Reading an antibody interface on a thioredoxin domain

The binder covers a surface of a thioredoxin domain-containing protein from Ustilaginales, made up of a short helix with its flanking loops and a nearby strand. The binder is an antibody Fv, numbered sequentially along each chain. All structures and binding effects here are computed, not measured, and may be mistaken.

Target: MTLTSSTSIPSASLTGSTPQYLIFFSSGNPPWCPDCVDAQPAINHVFGSSTADAHTVLVDRPDWKSPDNIFRTQFSITCIPTITKMINGKEVARIEDAECKTIDSVTKFIQ

Starting design: VH: QVQLQESGPGLVAPSQSLSITCTVSGFSLSRYRLNWVRQPPGKGLEWLGMINAYDITNYNSALKSRLSISKDNSKSQVFLKMNSLHTDDTARYYCARNGAKYLDYWGQGTTLTVSS VL: DIVLTQSPASLSASVGETVTITCRASGNVKKRLAWYQQKQGKSPQLLVYYASNLADGVPSRFSGSGSGTQYSLKINSLQPEDFGSYYCQHDFRNIITFGGGTKLEIK

A model of the two together, with the target as the first chain:
């Protein structure tokens, strides 16, 4: 199990040839974003019981509200939560918002 | 003030290589992606590729084998290289900033003519 | 790959008329669609992002709409400066594709 979290994206998340997951998620405990609160149980369940390589990118509310937030400008993130599947630093798939809120949808995404 | 300016050779012979530079100001290449788009005379827009702050590139799949995009953050410059030029590569070449609002600022473009 | 089909390819209209340009995607782009205006001899300019949000400085007579595979740009009360070419664009999976364009000409 290789789930980590921080406010940045580590270079290791962008260099692997096997699937690596970036979980764009609000910071705080509880998370400041209501959609992240709703999604947290499904995300924790699936990634907590999985061997998938994942990193949670914690986004502070002031940062998210900035029009030039780096996750918006570099990864086209338009809502949180968003989970991206990365191979060799390139996104090959994503699920957003409601898709992140159910165990079934998140499980299917990482298979 | 956000500005982008392309500079290139203007005229190139077939089978040679193209090198075009996009010089930017008013924003940082560490914060925004940069795209290359071309437009043949009288025709529509064709995306060529992009580079992001992590030096990750994506290319138009039909042209990928001939394209290379790189940048130099210290010079605020992004470079397009295209090999094995054909007369069909004659076009105006643009660079464009990609932020949260898609391609919000464009350069004026530079014309490339591929002719013997 | 998602293909964008614009219609009509060309359109003639008079100042003061209302026109609608359409963009059909071959798959669901989830409102990840932009519209650009290009005047003769000039660079493209962003009009609309995320299907319906006007870019800064764009007059309110422009509006974008749509979802799924069907998107439209509407221009109310055409002005002389609105004539030119219009392109839709998506960025599905961080690959950019433009529609074929619509040339809007003065009647």

At the start, heavy-chain CDR-H1 and CDR-H2 lie against the target's helix around T73 and Q74, while the light chain reaches toward target T78 and the strand around E91. Each variant is compared with the parent, the best design so far.

Problem. Is the variant with heavy-chain K101F and light-chain R93F predicted to bind more strongly or more weakly than the parent?

Solution. More strongly, and it becomes the parent. In CDR-H3, K101 has no steady contact, whereas F101 packs against target S76, T78 and R94. In CDR-L3, R93 only grazes target E91 and V92, whereas F93 lies along E91, V92, A93 and R94. Flat rings probably suit these surfaces better than flexible positive chains near target R94, though neither change can be credited alone.

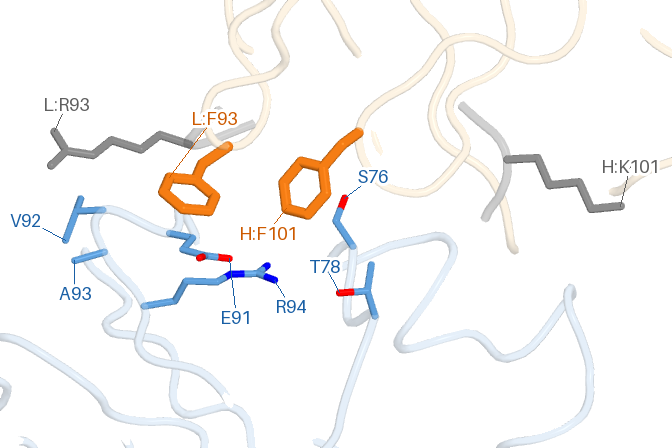
Light-chain R93F and heavy-chain K101F beside target S76, T78 and E91 to R94, with old side chains gray, new ones orange and target residues blue. Each close-up shows one of several predicted models, with close polar atoms joined by dashes; the discussion ignores those that don't recur across predictions.

Problem. Are heavy-chain Y32R and light-chain F93W together predicted to strengthen or weaken binding?

Solution. They are predicted to weaken it greatly, so the parent stays. In CDR-H1, R32 replaces tyrosine's hydrogen bond to target D68 with a salt bridge and bonds to the target's P67 backbone. However, W93 only brushes the strand that F93 covers, and heavy-chain I56 and T57 lose their hold on target K90. The larger ring may fit poorly, but either change could be responsible.

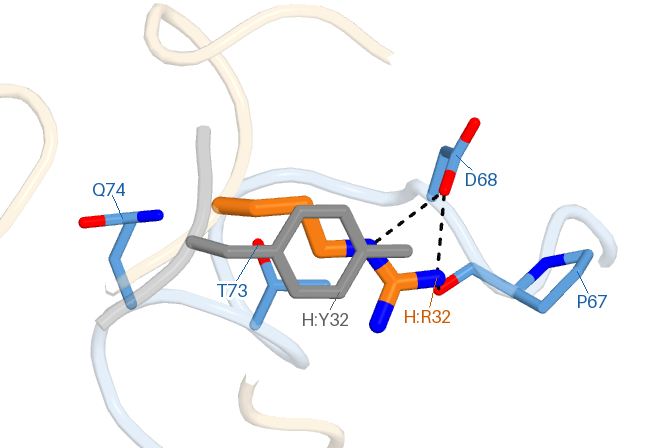
Heavy-chain Y32R beside target P67, D68, T73 and Q74.

Problem. In the model, do heavy-chain R33Y and light-chain F93L tighten or loosen the complex?

Solution. They loosen the modelled complex severely and are dropped. In the parent, R33 of CDR-H1 hydrogen-bonds to target S76 and the T73 backbone and rests on Q74, while F93 covers the strand. The variant cannot be placed reliably on the target, so its contacts offer no explanation.

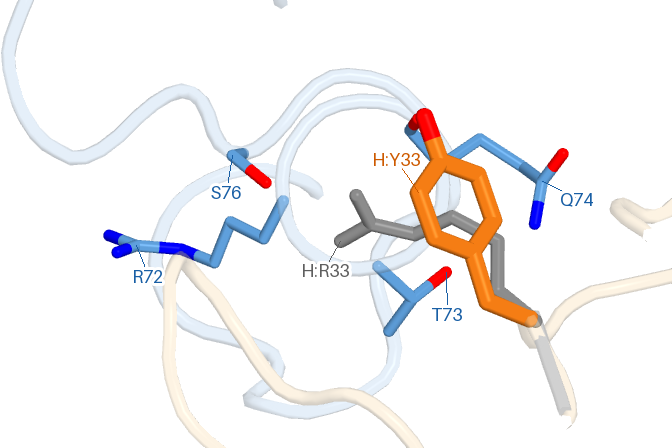
Heavy-chain R33Y beside target R72, T73, Q74 and S76.

Problem. Do heavy-chain R33K and A53G make this a weaker binder in the prediction?

Solution. No, predicted binding is about equivalent, and the parent stays. K33 still contacts target Q74 and S76 but loses the bond to the T73 backbone. In CDR-H2, G53 gives up alanine's packing on target Q74 but keeps the backbone bond, and heavy-chain S30 gains another to Q74. A loss and a gain may be cancelling.

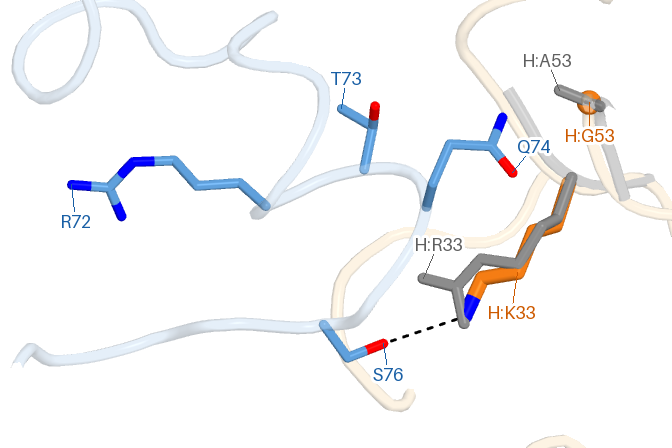
Heavy-chain R33K and A53G beside target R72, T73, Q74 and S76.

Problem. Is the heavy-chain A100P variant expected to keep, gain or lose binding?

Solution. It is likely to gain binding, and it becomes the parent. A100 touches only target S76, while P100 packs against R72, S76 and T78. The proline ring offers more nonpolar surface and may also steady CDR-H3.

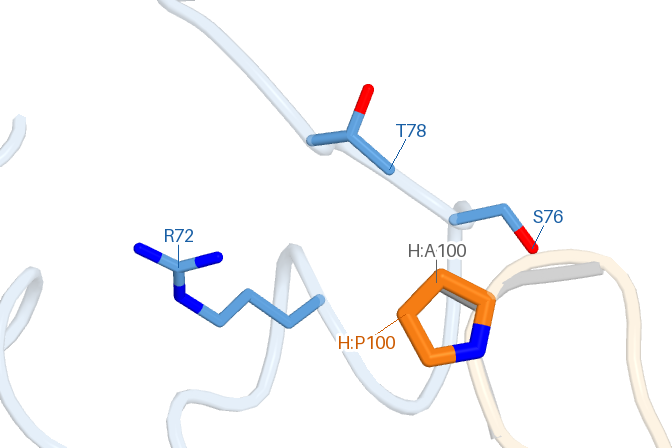
Heavy-chain A100P beside target R72, S76 and T78.

Problem. Would light-chain N94Q be predicted to mature affinity?

Solution. No, it erodes predicted affinity and is dropped. In this parent, N94 of CDR-L3 has no steady target contact, and the longer glutamine merely grazes target Q74. These contacts do not explain the loss.

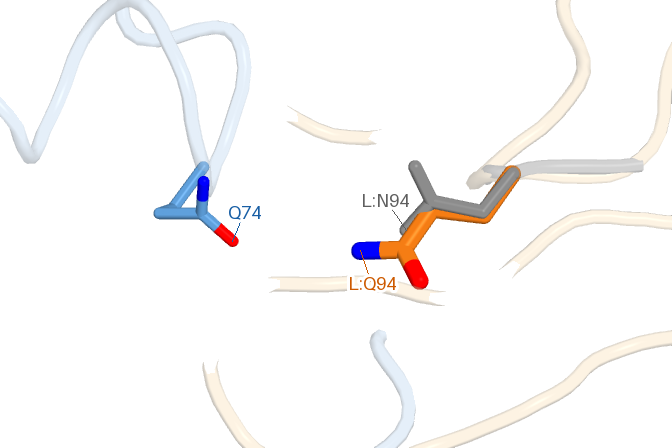
Light-chain N94Q beside target Q74.

Problem. Is the light-chain R32L variant predicted to be a stronger or weaker binder than the parent?

Solution. Far weaker, so the parent stays. R32 in CDR-L1 forms a salt bridge with target E96 and packs against target R94 despite their like charges. Leucine makes no steady contact, the binder shifts, and some heavy-chain contacts with target R72 and Q74 disappear. The long, charged side chain seems to help hold the binder's orientation.

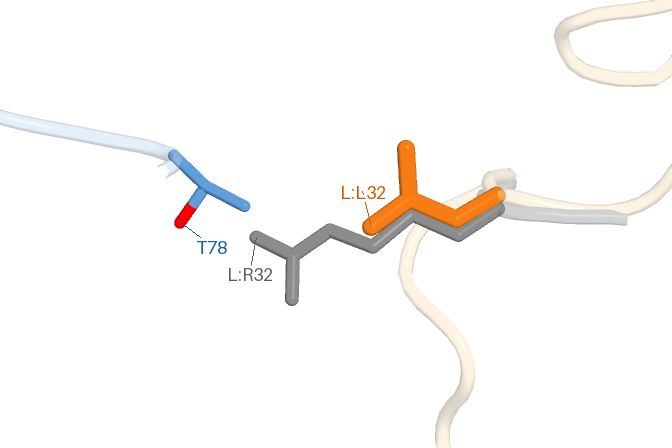
Light-chain R32L near target T78, with the old binder laid onto the new pose.

Problem. Is heavy-chain R33I predicted to strengthen or weaken binding?

Solution. It is predicted to weaken it sharply and is dropped. Isoleucine still rests on target Q74, but its side chain cannot reproduce arginine's hydrogen bonds to target S76 and the T73 backbone. This site apparently needs a long hydrogen-bond donor.

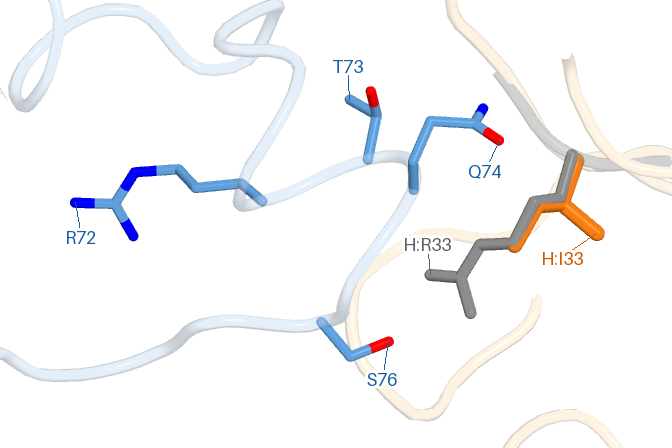
Heavy-chain R33I beside target R72, T73, Q74 and S76.

Problem. In the model, does heavy-chain S30T tighten or loosen the complex?

Solution. Neither; modelled binding is about the same, and the parent stays. At this CDR-H1 position, both serine and threonine only skim target I70, so the extra methyl group seems to have little to press against.

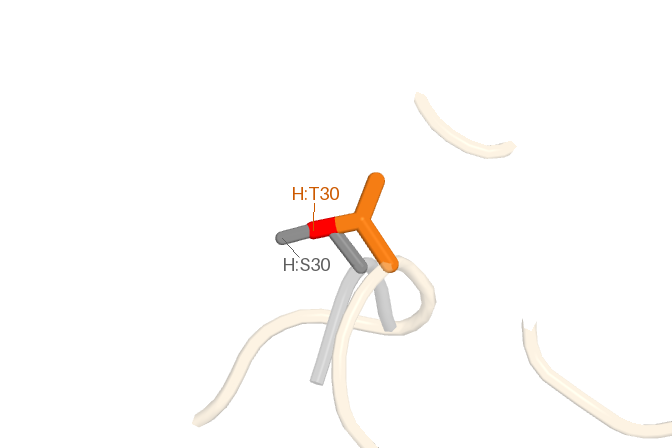
Heavy-chain S30T, with no target residue close enough to be drawn.

Problem. Does heavy-chain A53G on its own make this a weaker binder in the prediction?

Solution. No, it is predicted to be stronger, and it becomes the parent. Again G53 loses the packing on target Q74 but keeps its backbone bond, and heavy-chain S30 adds one. Removing the methyl group may let the backbones settle around Q74. This hints that R33K offset a benefit earlier, although that parent lacked P100.

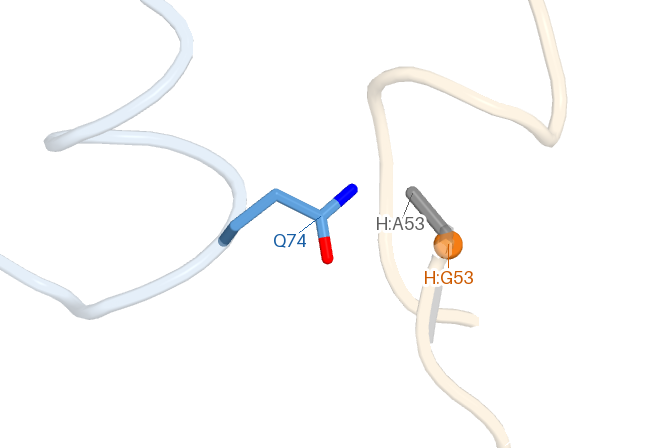
Heavy-chain A53G beside target Q74.

Problem. Is the heavy-chain F101I variant expected to keep, gain or lose binding?

Solution. It is likely to lose a great deal, so the parent stays. Isoleucine hardly reaches target S76 and T78, where phenylalanine packs, and neighbouring P100 loses its own packing there. New polar contacts, heavy-chain R31 to target D68 and the P100 backbone to target S76, do not compensate. The ring's reach and shape seem to matter beyond hydrophobicity.

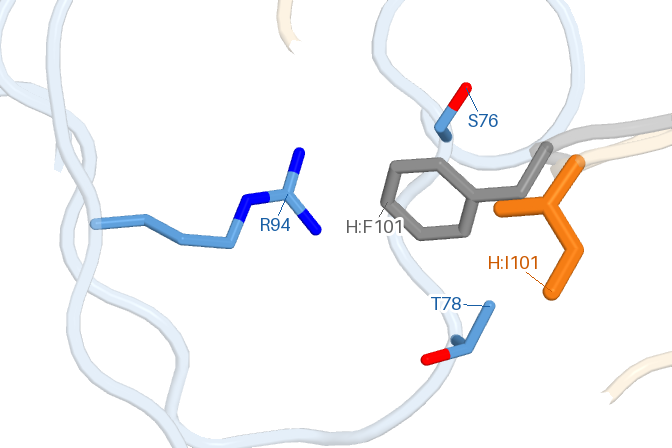
Heavy-chain F101I beside target S76, T78 and R94.

Problem. Would light-chain F93M be predicted to mature affinity?

Solution. No, predicted affinity falls steeply, and the change is dropped. Methionine keeps contact with target E91 and V92 but misses A93 and R94, and heavy-chain P100 stops packing on target S76 and T78. Polar gains, including a salt bridge from light-chain K30 to target E99, do not rescue it. Covering the whole stretch of strand appears to be phenylalanine's advantage.

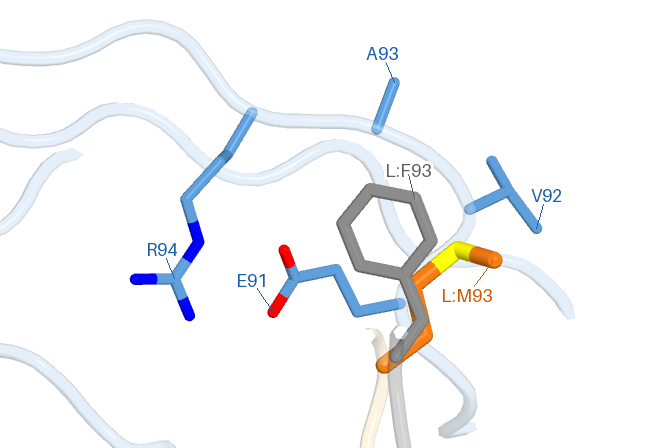
Light-chain F93M beside target E91, V92, A93 and R94.

Problem. Is the light-chain Y50P variant predicted to be a stronger or weaker binder than the parent?

Solution. Neither; it is about on par, and the parent stays. Y50 in CDR-L2 packs against target T78, while proline has no steady contact. That packing seems dispensable, perhaps because heavy-chain P100 and F101 also cover T78.

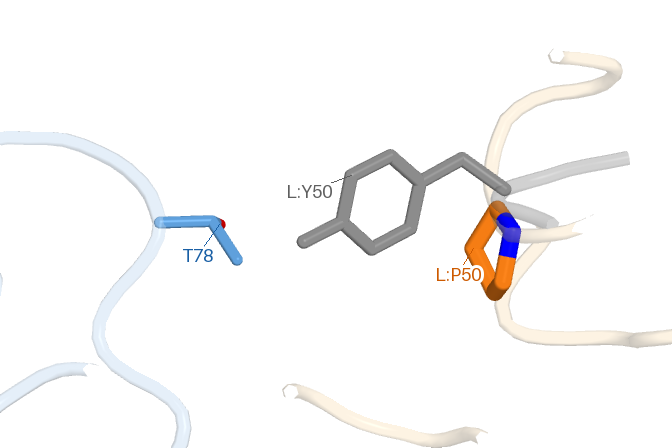
Light-chain Y50P beside target T78.

Problem. Are heavy-chain R33I and N58D together predicted to strengthen or weaken binding?

Solution. They are predicted to weaken it and are dropped. I33 again lacks the hydrogen bonds to target T73 and S76. In CDR-H2, D58 turns asparagine's hydrogen bond with target K90 into a salt bridge. The loss is milder than with R33I alone, but this parent also carries G53, so aspartate cannot be given the credit.

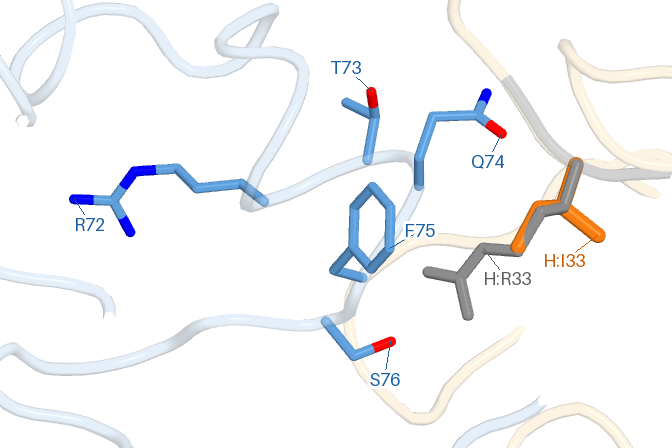
Heavy-chain R33I beside target R72 to S76.

Problem. In the model, does heavy-chain N52I tighten or loosen the complex?

Solution. It loosens the modelled complex, so the parent stays. Both residues make only glancing contact with target Q74, yet with isoleucine, heavy-chain Y54 stops packing on target Q74 and F75, and heavy-chain R31 on target D68. Asparagine may act indirectly by shaping CDR-H2.

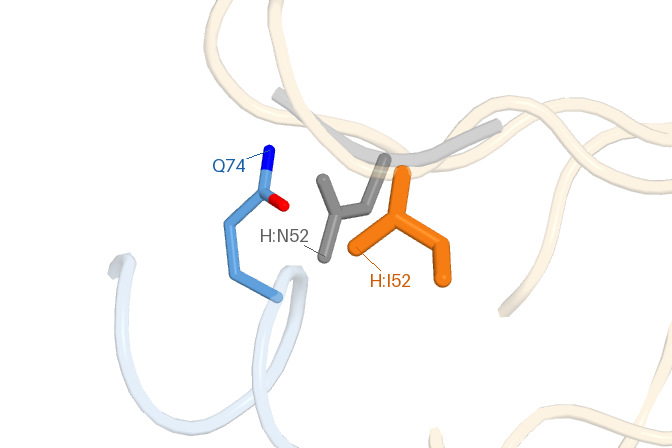
Heavy-chain N52I beside target Q74.

The best design overall carries heavy-chain A53G, A100P and K101F with light-chain R93F. It is predicted to bind far better than the starting design, with a confidently modelled interface.

Final design: VH: QVQLQESGPGLVAPSQSLSITCTVSGFSLSRYRLNWVRQPPGKGLEWLGMINGYDITNYNSALKSRLSISKDNSKSQVFLKMNSLHTDDTARYYCARNGPFYLDYWGQGTTLTVSS VL: DIVLTQSPASLSASVGETVTITCRASGNVKKRLAWYQQKQGKSPQLLVYYASNLADGVPSRFSGSGSGTQYSLKINSLQPEDFGSYYCQHDFFNIITFGGGTKLEIK

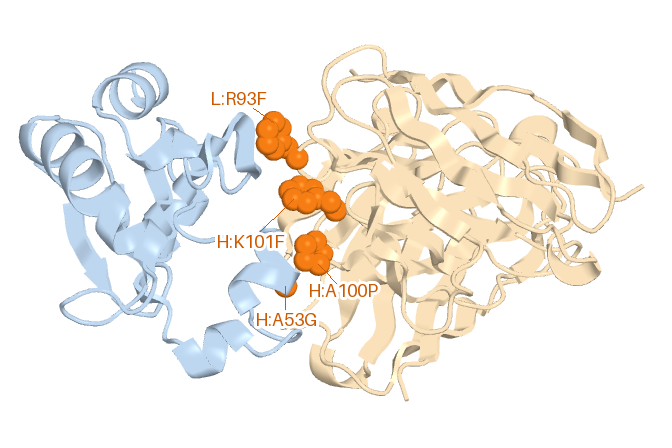
The whole final complex, with the target pale blue, the binder pale orange and side chains that differ from the start as orange spheres.

For this target, the predictions favor hydrogen bonds around its T73, Q74 and S76, supported by arginine at heavy-chain 33, glycine at 53 and asparagine at 52. They favor rings against target R72, S76 and T78, namely proline at heavy-chain 100 and phenylalanine at 101. In the light chain, they favor phenylalanine at 93 along target E91 to R94, and arginine at 32 facing target E96. Heavy-chain 30 and light-chain 50 tolerate the changes tried. The predictions argue against replacing either arginine with a hydrophobic residue, swapping either phenylalanine for a nonaromatic side chain, or lengthening light-chain N94 to glutamine. A new salt bridge should not be counted on to repay lost packing.